The target was an acyl carrier protein from Pseudomonadota: MDVSARKKLVSEYLSKLAGKQDLDDSVDIFETGLVNSLAAIQLISFLEKNFRIKVEIDDLDNANFCSIQAVCNFLERKAVINA

The starting binder was a 126-residue nanobody: EVQLVESGGGLVQPGGSLRLSCAASGRLSGLLAMAWYRQAPGKGRELVAGILFDGTLRYADSVKGRFTISRDNAKNTLYLQMNSLRPEDTAVYYCVAVLGRPPDPYSPRYRIFKYWGQGTLVTVSS

Predicted structure:
Amino acid sequence: MDVSARKKLVSEYLSKLAGKQDLDDSVDIFETGLVNSLAAIQLISFLEKNFRIKVEIDDLDNANFCSIQAVCNFLERKAVINA
Amino acid sequence: EVQLVESGGGLVQPGGSLRLSCAASGRLSGLLAMAWYRQAPGKGRELVAGILFDGTLRYADSVKGRFTISRDNAKNTLYLQMNSLRPEDTAVYYCVAVLGRPPDPYSPRYRIFKYWGQGTLVTVSS
Repeated sequence: MDVSARKKLVSEYLSKLAGKQDLDDSVDIFETGLVNSLAAIQLISFLEKNFRIKVEIDDLDNANFCSIQAVCNFLERKAVINA
Repeated sequence: EVQLVESGGGLVQPGGSLRLSCAASGRLSGLLAMAWYRQAPGKGRELVAGILFDGTLRYADSVKGRFTISRDNAKNTLYLQMNSLRPEDTAVYYCVAVLGRPPDPYSPRYRIFKYWGQGTLVTVSS
């Protein structure tokens, strides 16, 4: 899956979780209170299933999941590591 | 407040066994993972073994086949059975709980917090 397709899929999912259309790539969905702990678990499961990655315990950090851009950056790093 | 108390560390000969325990107490809602980390002298902390929220187990390559992580949910206690210990396993072992929760009781915000125990020393030496 190329970078553009990945970002589109992440954007669509996070917008659904946050209940907002056209969610800005840099908006922190946790600090703004748009999502809760259940949504965070759902996000992690979504990423593992749709991008075939393992979320490790060291990956459980706000910086990896807090926005569309953060998630995309995280996925790119995992793709390099998973090789 | 989350509190983690480790026990079971000590001095053991190479090839020996130890069982570490971590009693967790306080508000544990939002638990994403529980894990054991270790820190050898002059090194950073490293993951040893962990249990994710869905029960999935993770092990560092260096301990696979020798260490077994488990959890007693009724007692909120995490265990690490360490067999076939080697001198390189010498470290302070820390229990860690990873939780997603509001930063304060009135906030709708969500953050991932890591809570660390005080550590228990394991020394593997003749």

The site combined a hydrophobic patch on the target, including I41, I44, I57 and L60, with acidic residues such as E31, E48, E56 and D58. The nanobody's CDR1 and CDR2 loops, helped by the framework, gathered around target I41 and I57. CDR3 covered target F30 and E31, the region around N36, and the stretch from L60 to N62.

All structures and effects on binding described here were computed, and none was measured. Each round applied one or more mutations to the running best. Numbering is sequential along each chain and follows no antibody scheme, and residues belong to the binder unless identified as the target's.

Round 1 tried I51Y in CDR2, where the isoleucine only grazed target I57. Predicted affinity increased, and the variant became the running best. The tyrosine was just as peripheral, but R58 gained a hydrogen bond to the backbone of target V55. Any benefit was probably indirect, perhaps through a small adjustment of the loop.

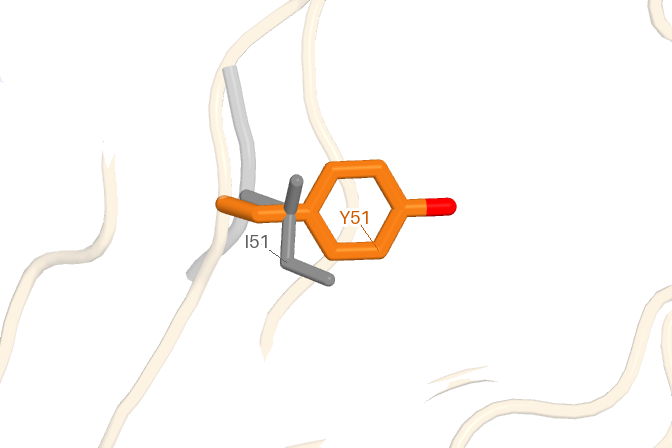
Close-up of I51Y, with the old side chain in gray and the new one in orange; target residues, blue in close-ups, are too distant to appear here. Only one of the repeated predictions is pictured each time, with dashes for its possible hydrogen bonds; only those that persist from model to model count as bonds in the text.

Round 2 made R109H+I112H in CDR3. R109 had formed a salt bridge with target E31, while I112 lay against target L60, D61 and N62, with a backbone hydrogen bond to the last. The pair underperformed badly in silico, and no reliable bound structure emerged. Histidine is mostly neutral and more polar than isoleucine, so it may have suited neither role.

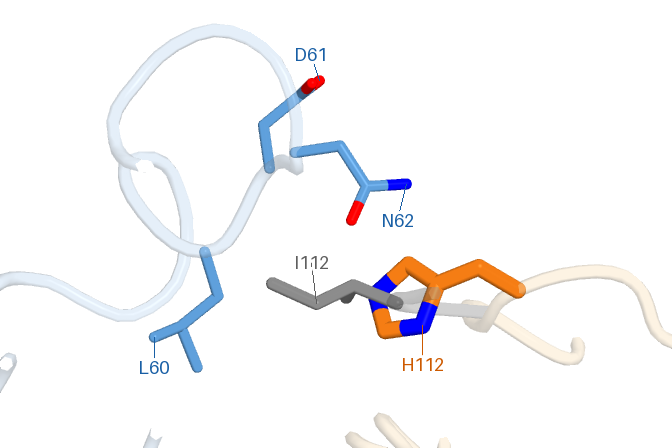
I112H beside target L60, D61 and N62, with the variant laid onto the earlier design's pose.

Round 3 combined L32I+Y51F+R109Y. The outgoing residues had respectively touched target I41, brushed target I57 and paired with target E31. The combination was computed to be unfavorable. I32 and F51 kept their predecessors' contacts, and Y109 leaned on target F30 and E31 without a salt bridge. L52 also lost target I57, and F53 lost target I44, so several losses could have contributed.

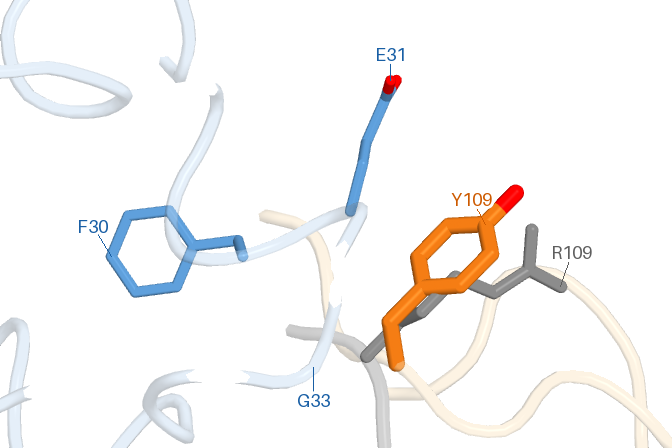
R109Y with target F30, E31 and G33.

In round 4, A33W+R109N replaced a CDR1 alanine resting on target I57 and the arginine paired with target E31. The result was expected to be a much weaker binder, and it could not be placed on the target with confidence. Crowding by the tryptophan and loss of the positive charge were both plausible causes.

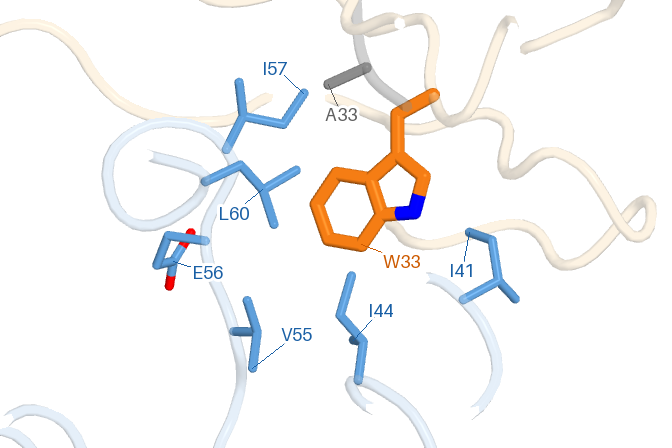
A33W among target I41, I44, V55, E56, I57 and L60.

Round 5 tested I112V alone, trimming one carbon from the side chain that met target L60, D61 and N62. Predicted affinity decreased sharply. There was no trustworthy pose to inspect, but such a large response to a conservative mutation suggested that this spot needed the full reach of isoleucine.

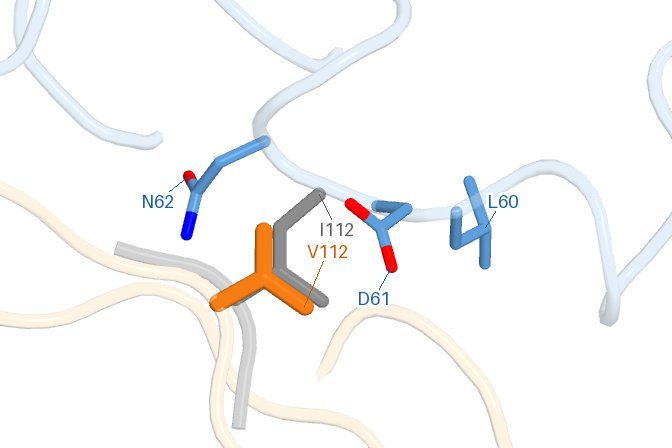
I112V next to target L60, D61 and N62.

Round 6 introduced L32I+R58L. L32 had contacted target I41, and R58 had made a salt bridge with target E56 and a hydrogen bond to the backbone of target V55. The variant underperformed by a wide margin in silico, leaving its binding mode uncertain. Leucine can form neither of those polar interactions, a likely cost, though its effect could not be separated from that of L32I.

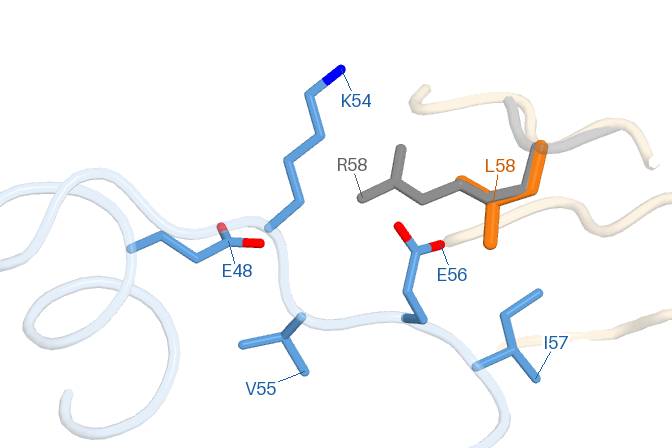
R58L near target E48 and K54 through I57, with the variant superimposed on the earlier design's pose.

Round 7 turned to G100F, at a CDR3 glycine that scarcely reached target S37. Predicted affinity was essentially unchanged, and the I51Y design remained the running best. The new ring settled against target F30, N36, S37 and A40, while Y110 gave up target F30 and A40. One aromatic residue seemed to have taken surface from another, with little net gain.

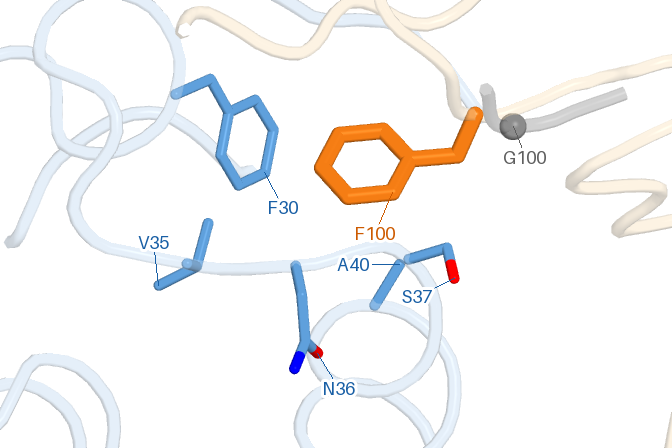
G100F with target F30, V35, N36, S37 and A40.

Round 8 made Y51I+D54G, restoring isoleucine at the fringe of target I57 and removing an aspartate close to the like charge of target E48. This was computed to be unfavorable. Neither new residue held a steady contact, and F53 lost target I44. Any relief of repulsion may have been outweighed by undoing round 1 or by glycine loosening the loop.

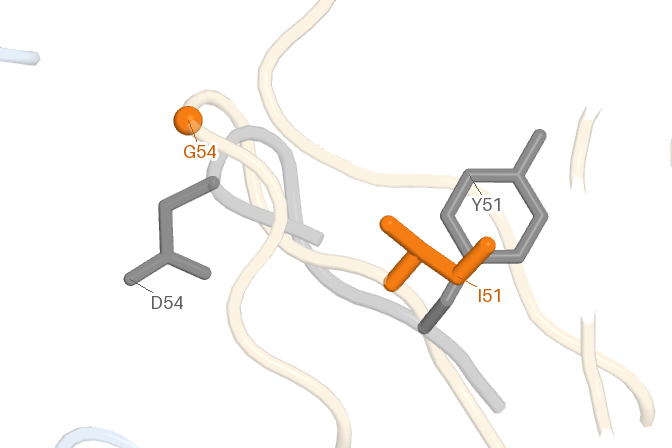
Y51I+D54G, with no target residue near enough to be drawn.

Round 9 tried G100F+R101Q, changing the glycine near target S37 and an arginine with no stable target contact. Predicted affinity increased greatly, and both mutations joined I51Y in the running best. F100 lay against target F30, S37, A39 and A40, again taking over part of Y110's footprint. L32 gained target A40, and R111 added a salt bridge with target D28 and a contact with target N62.

Because G100F alone had been neutral, R101Q made the difference in this setting, although the glutamine had no lasting contact either. It may have let CDR3 settle more favorably. Whether it would have helped without F100 was not tested.

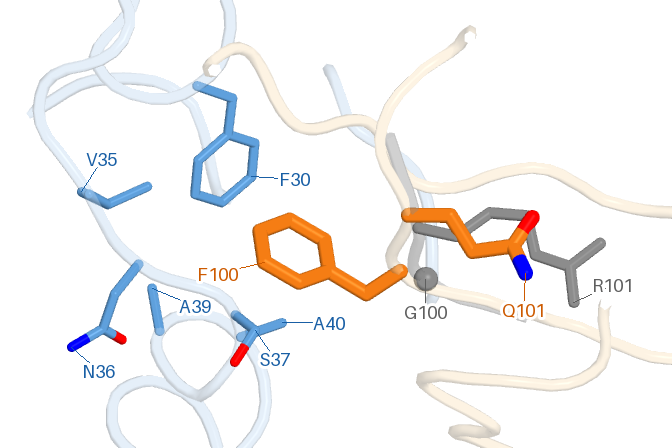
G100F+R101Q with target F30, V35, N36, S37, A39 and A40.

Round 10 brought in A33W+F53I+Y110L. A33 had touched target I57, F53 had covered target I41 and I44, and Y110 had met target N36 and S37 while hydrogen bonding, backbone to backbone, with target F30. The trio was computed to be highly unfavorable. W33 reached target E56, I57 and L60, but the pose shifted and framework Y37 lost its hydrogen bond to target D58. I53 lost target I44, and L110 kept the backbone bond but lost target S37. Added bulk at one position and reduced coverage at two others may all have mattered.

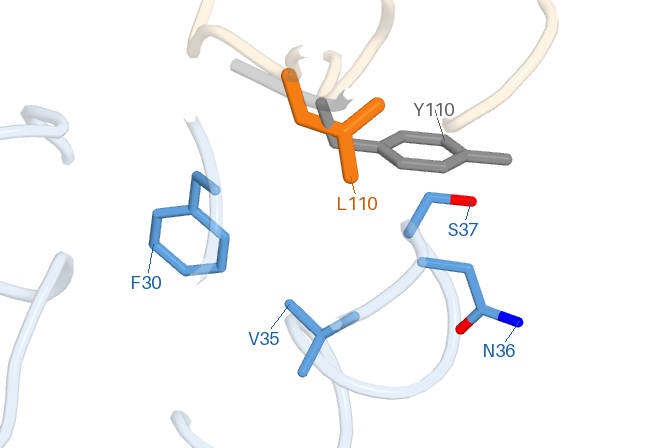
Y110L beside target F30, V35, N36 and S37.

Round 11 tested A35M, at another alanine resting against target I57. The variant was expected to be a weaker binder. Methionine kept that contact, and D54 and T56 gained polar interactions with target K54. However, A33, Y37 and R58 lost contacts with target I57, D58 and V55, respectively. The longer side chain probably pushed its neighbors out of a close fit.

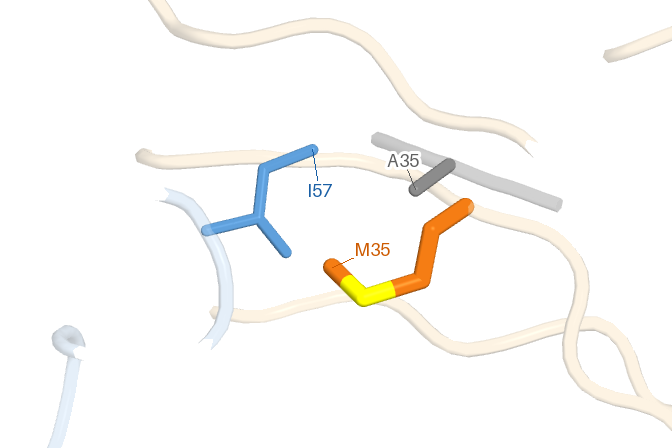
A35M and target I57.

In round 12, L32F enlarged the leucine lying on target A40 and I41. Predicted affinity decreased steeply. The phenylalanine kept both partners and extended to target I44 and L60, but F53 lost target I44 and R58 lost target I57. The ring appeared to compete for space that the binder already used well.

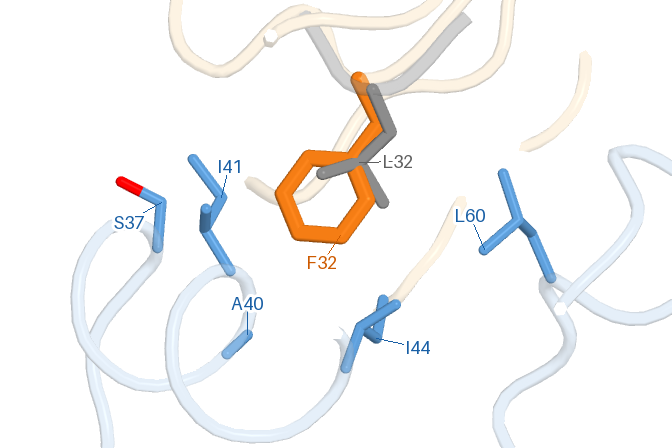
L32F among target S37, A40, I41, I44 and L60.

Round 13 applied L32K+L52Q+F53L to residues that together covered target A40, I41, I44 and I57. The design heavily underperformed the running best in silico and yielded no dependable complex. Putting a charge and an amide against hydrophobic surface was probably costly, since both must shed water to sit there, and the smaller residue at 53 may have added to the loss.

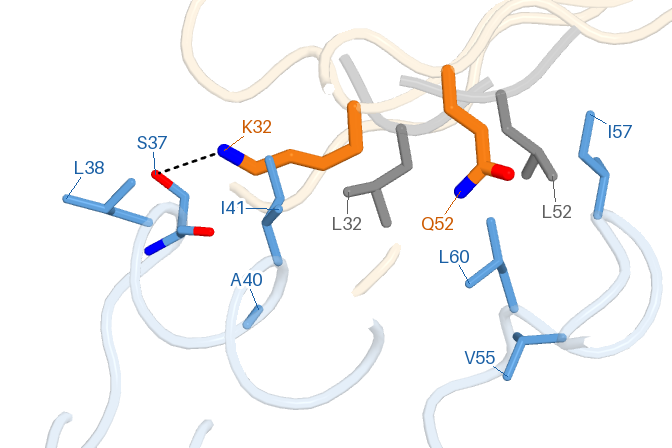
L32K+L52Q with target residues including A40, I41, I57 and L60.

Round 14 made A33V+R58F. A33 had sat against target I57, while R58 had run along target K54 to I57, making its hydrogen bond and salt bridge. The pair was computed to be strongly unfavorable. V33 still touched target I57, but F58 found no steady partner. A35 and L52 lost target I57, and Y37 no longer rested on target D58. Both the missing polar interactions and the branched valine could have unseated this region.

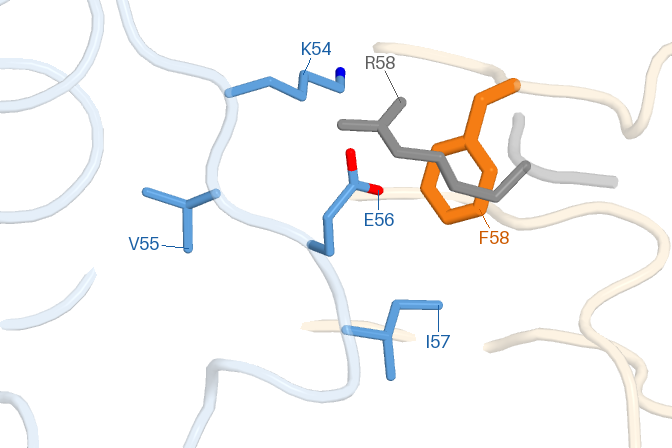
R58F alongside target K54, V55, E56 and I57.

Round 15 tried Y110N, replacing the tyrosine that met target N36 and S37 and shared a backbone hydrogen bond with target F30. Predicted affinity decreased. The asparagine lost those interactions and only skimmed target N62, and R111 lost its salt bridge with target D28. A large side chain here probably helped hold the CDR3 backbone in place.

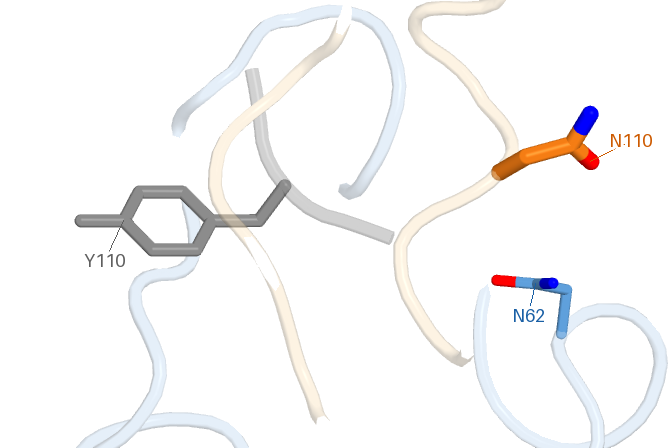
Y110N near target N62, with the old binder laid onto the new pose.

Round 16 combined Y51I+P103V+D104S. Y51 had marginal contact with target I57, and the two CDR3 residues had no consistent target partner. The variant outperformed the running best in silico and replaced it. The new residues were no more engaged than the old, although framework L47 gained a contact with target I57. The contacts did little to explain the gain, and no single mutation could be credited.

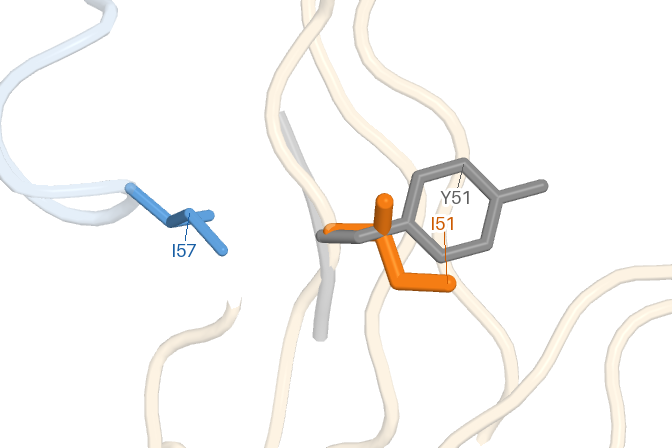
Y51I with target I57.

Round 17 introduced L32F+F53H+Y110F. L32 and F53 had shared target A40, I41 and I44, and Y110 had engaged target F30, N36 and S37. The result was expected to be a far weaker binder. F32 again spread to target I44 and L60, H53 held only target I41, and F110 kept the backbone bond but lost target S37. L32F was a likely contributor given round 12, though the other two were never tested alone.

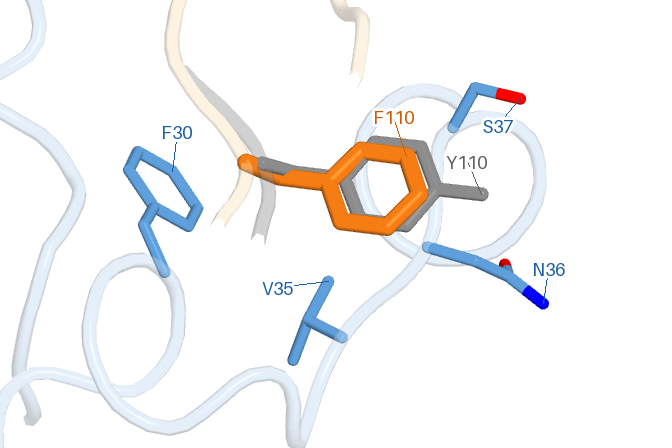
Y110F next to target F30, V35, N36 and S37.

The best design overall came from round 16 and was predicted to bind far more strongly than the starting nanobody, with a confidently modelled interface. With position 51 back to isoleucine, it carried G100F+R101Q+P103V+D104S: EVQLVESGGGLVQPGGSLRLSCAASGRLSGLLAMAWYRQAPGKGRELVAGILFDGTLRYADSVKGRFTISRDNAKNTLYLQMNSLRPEDTAVYYCVAVLFQPVSPYSPRYRIFKYWGQGTLVTVSS

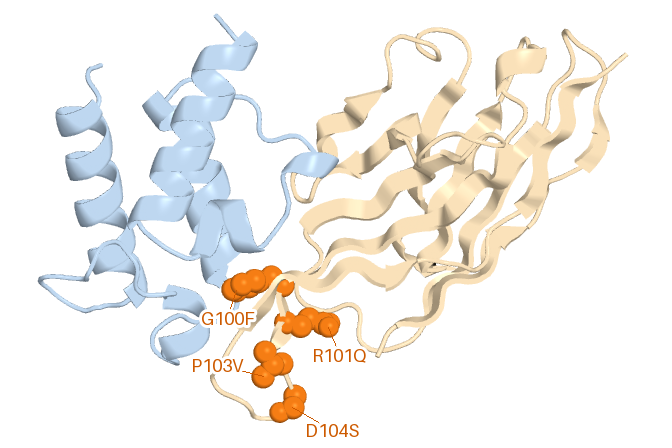
The whole final complex, with the target in pale blue, the binder in pale orange and side chains that differ from the start as orange spheres.

For this target, the predictions favored closely fitted hydrophobic side chains over the hydrophobic patch. That meant small alanines at 33 and 35 and leucines at 47 and 52 around target I57, with L32 and F53 sharing target A40, I41 and I44. In CDR3, they favored isoleucine at 112 against target L60 to N62 and tyrosine at 110 beside target N36 and S37. Phenylalanine at 100 covered target F30 and A40, but improved the prediction only when accompanied by Q101.

The acidic residues were best matched with complementary polar partners: R58 for target E56, R109 and R111 for target E31, R111 for target D28, and Y37 for target D58. The support here was less direct, because R58 and R109 were changed only alongside other residues, and R111 and Y37 were never changed.

The predictions argued against adding bulk at 32 or 35, and probably at 33, against shortening 112, and against putting polar side chains on the hydrophobic patch or removing the salt-bridging arginines. A mutation that gained contacts often cost its neighbors theirs. Every predicted improvement included a change at a position with little or no direct contact, which made the loop residues just outside the interface the most promising ones to vary.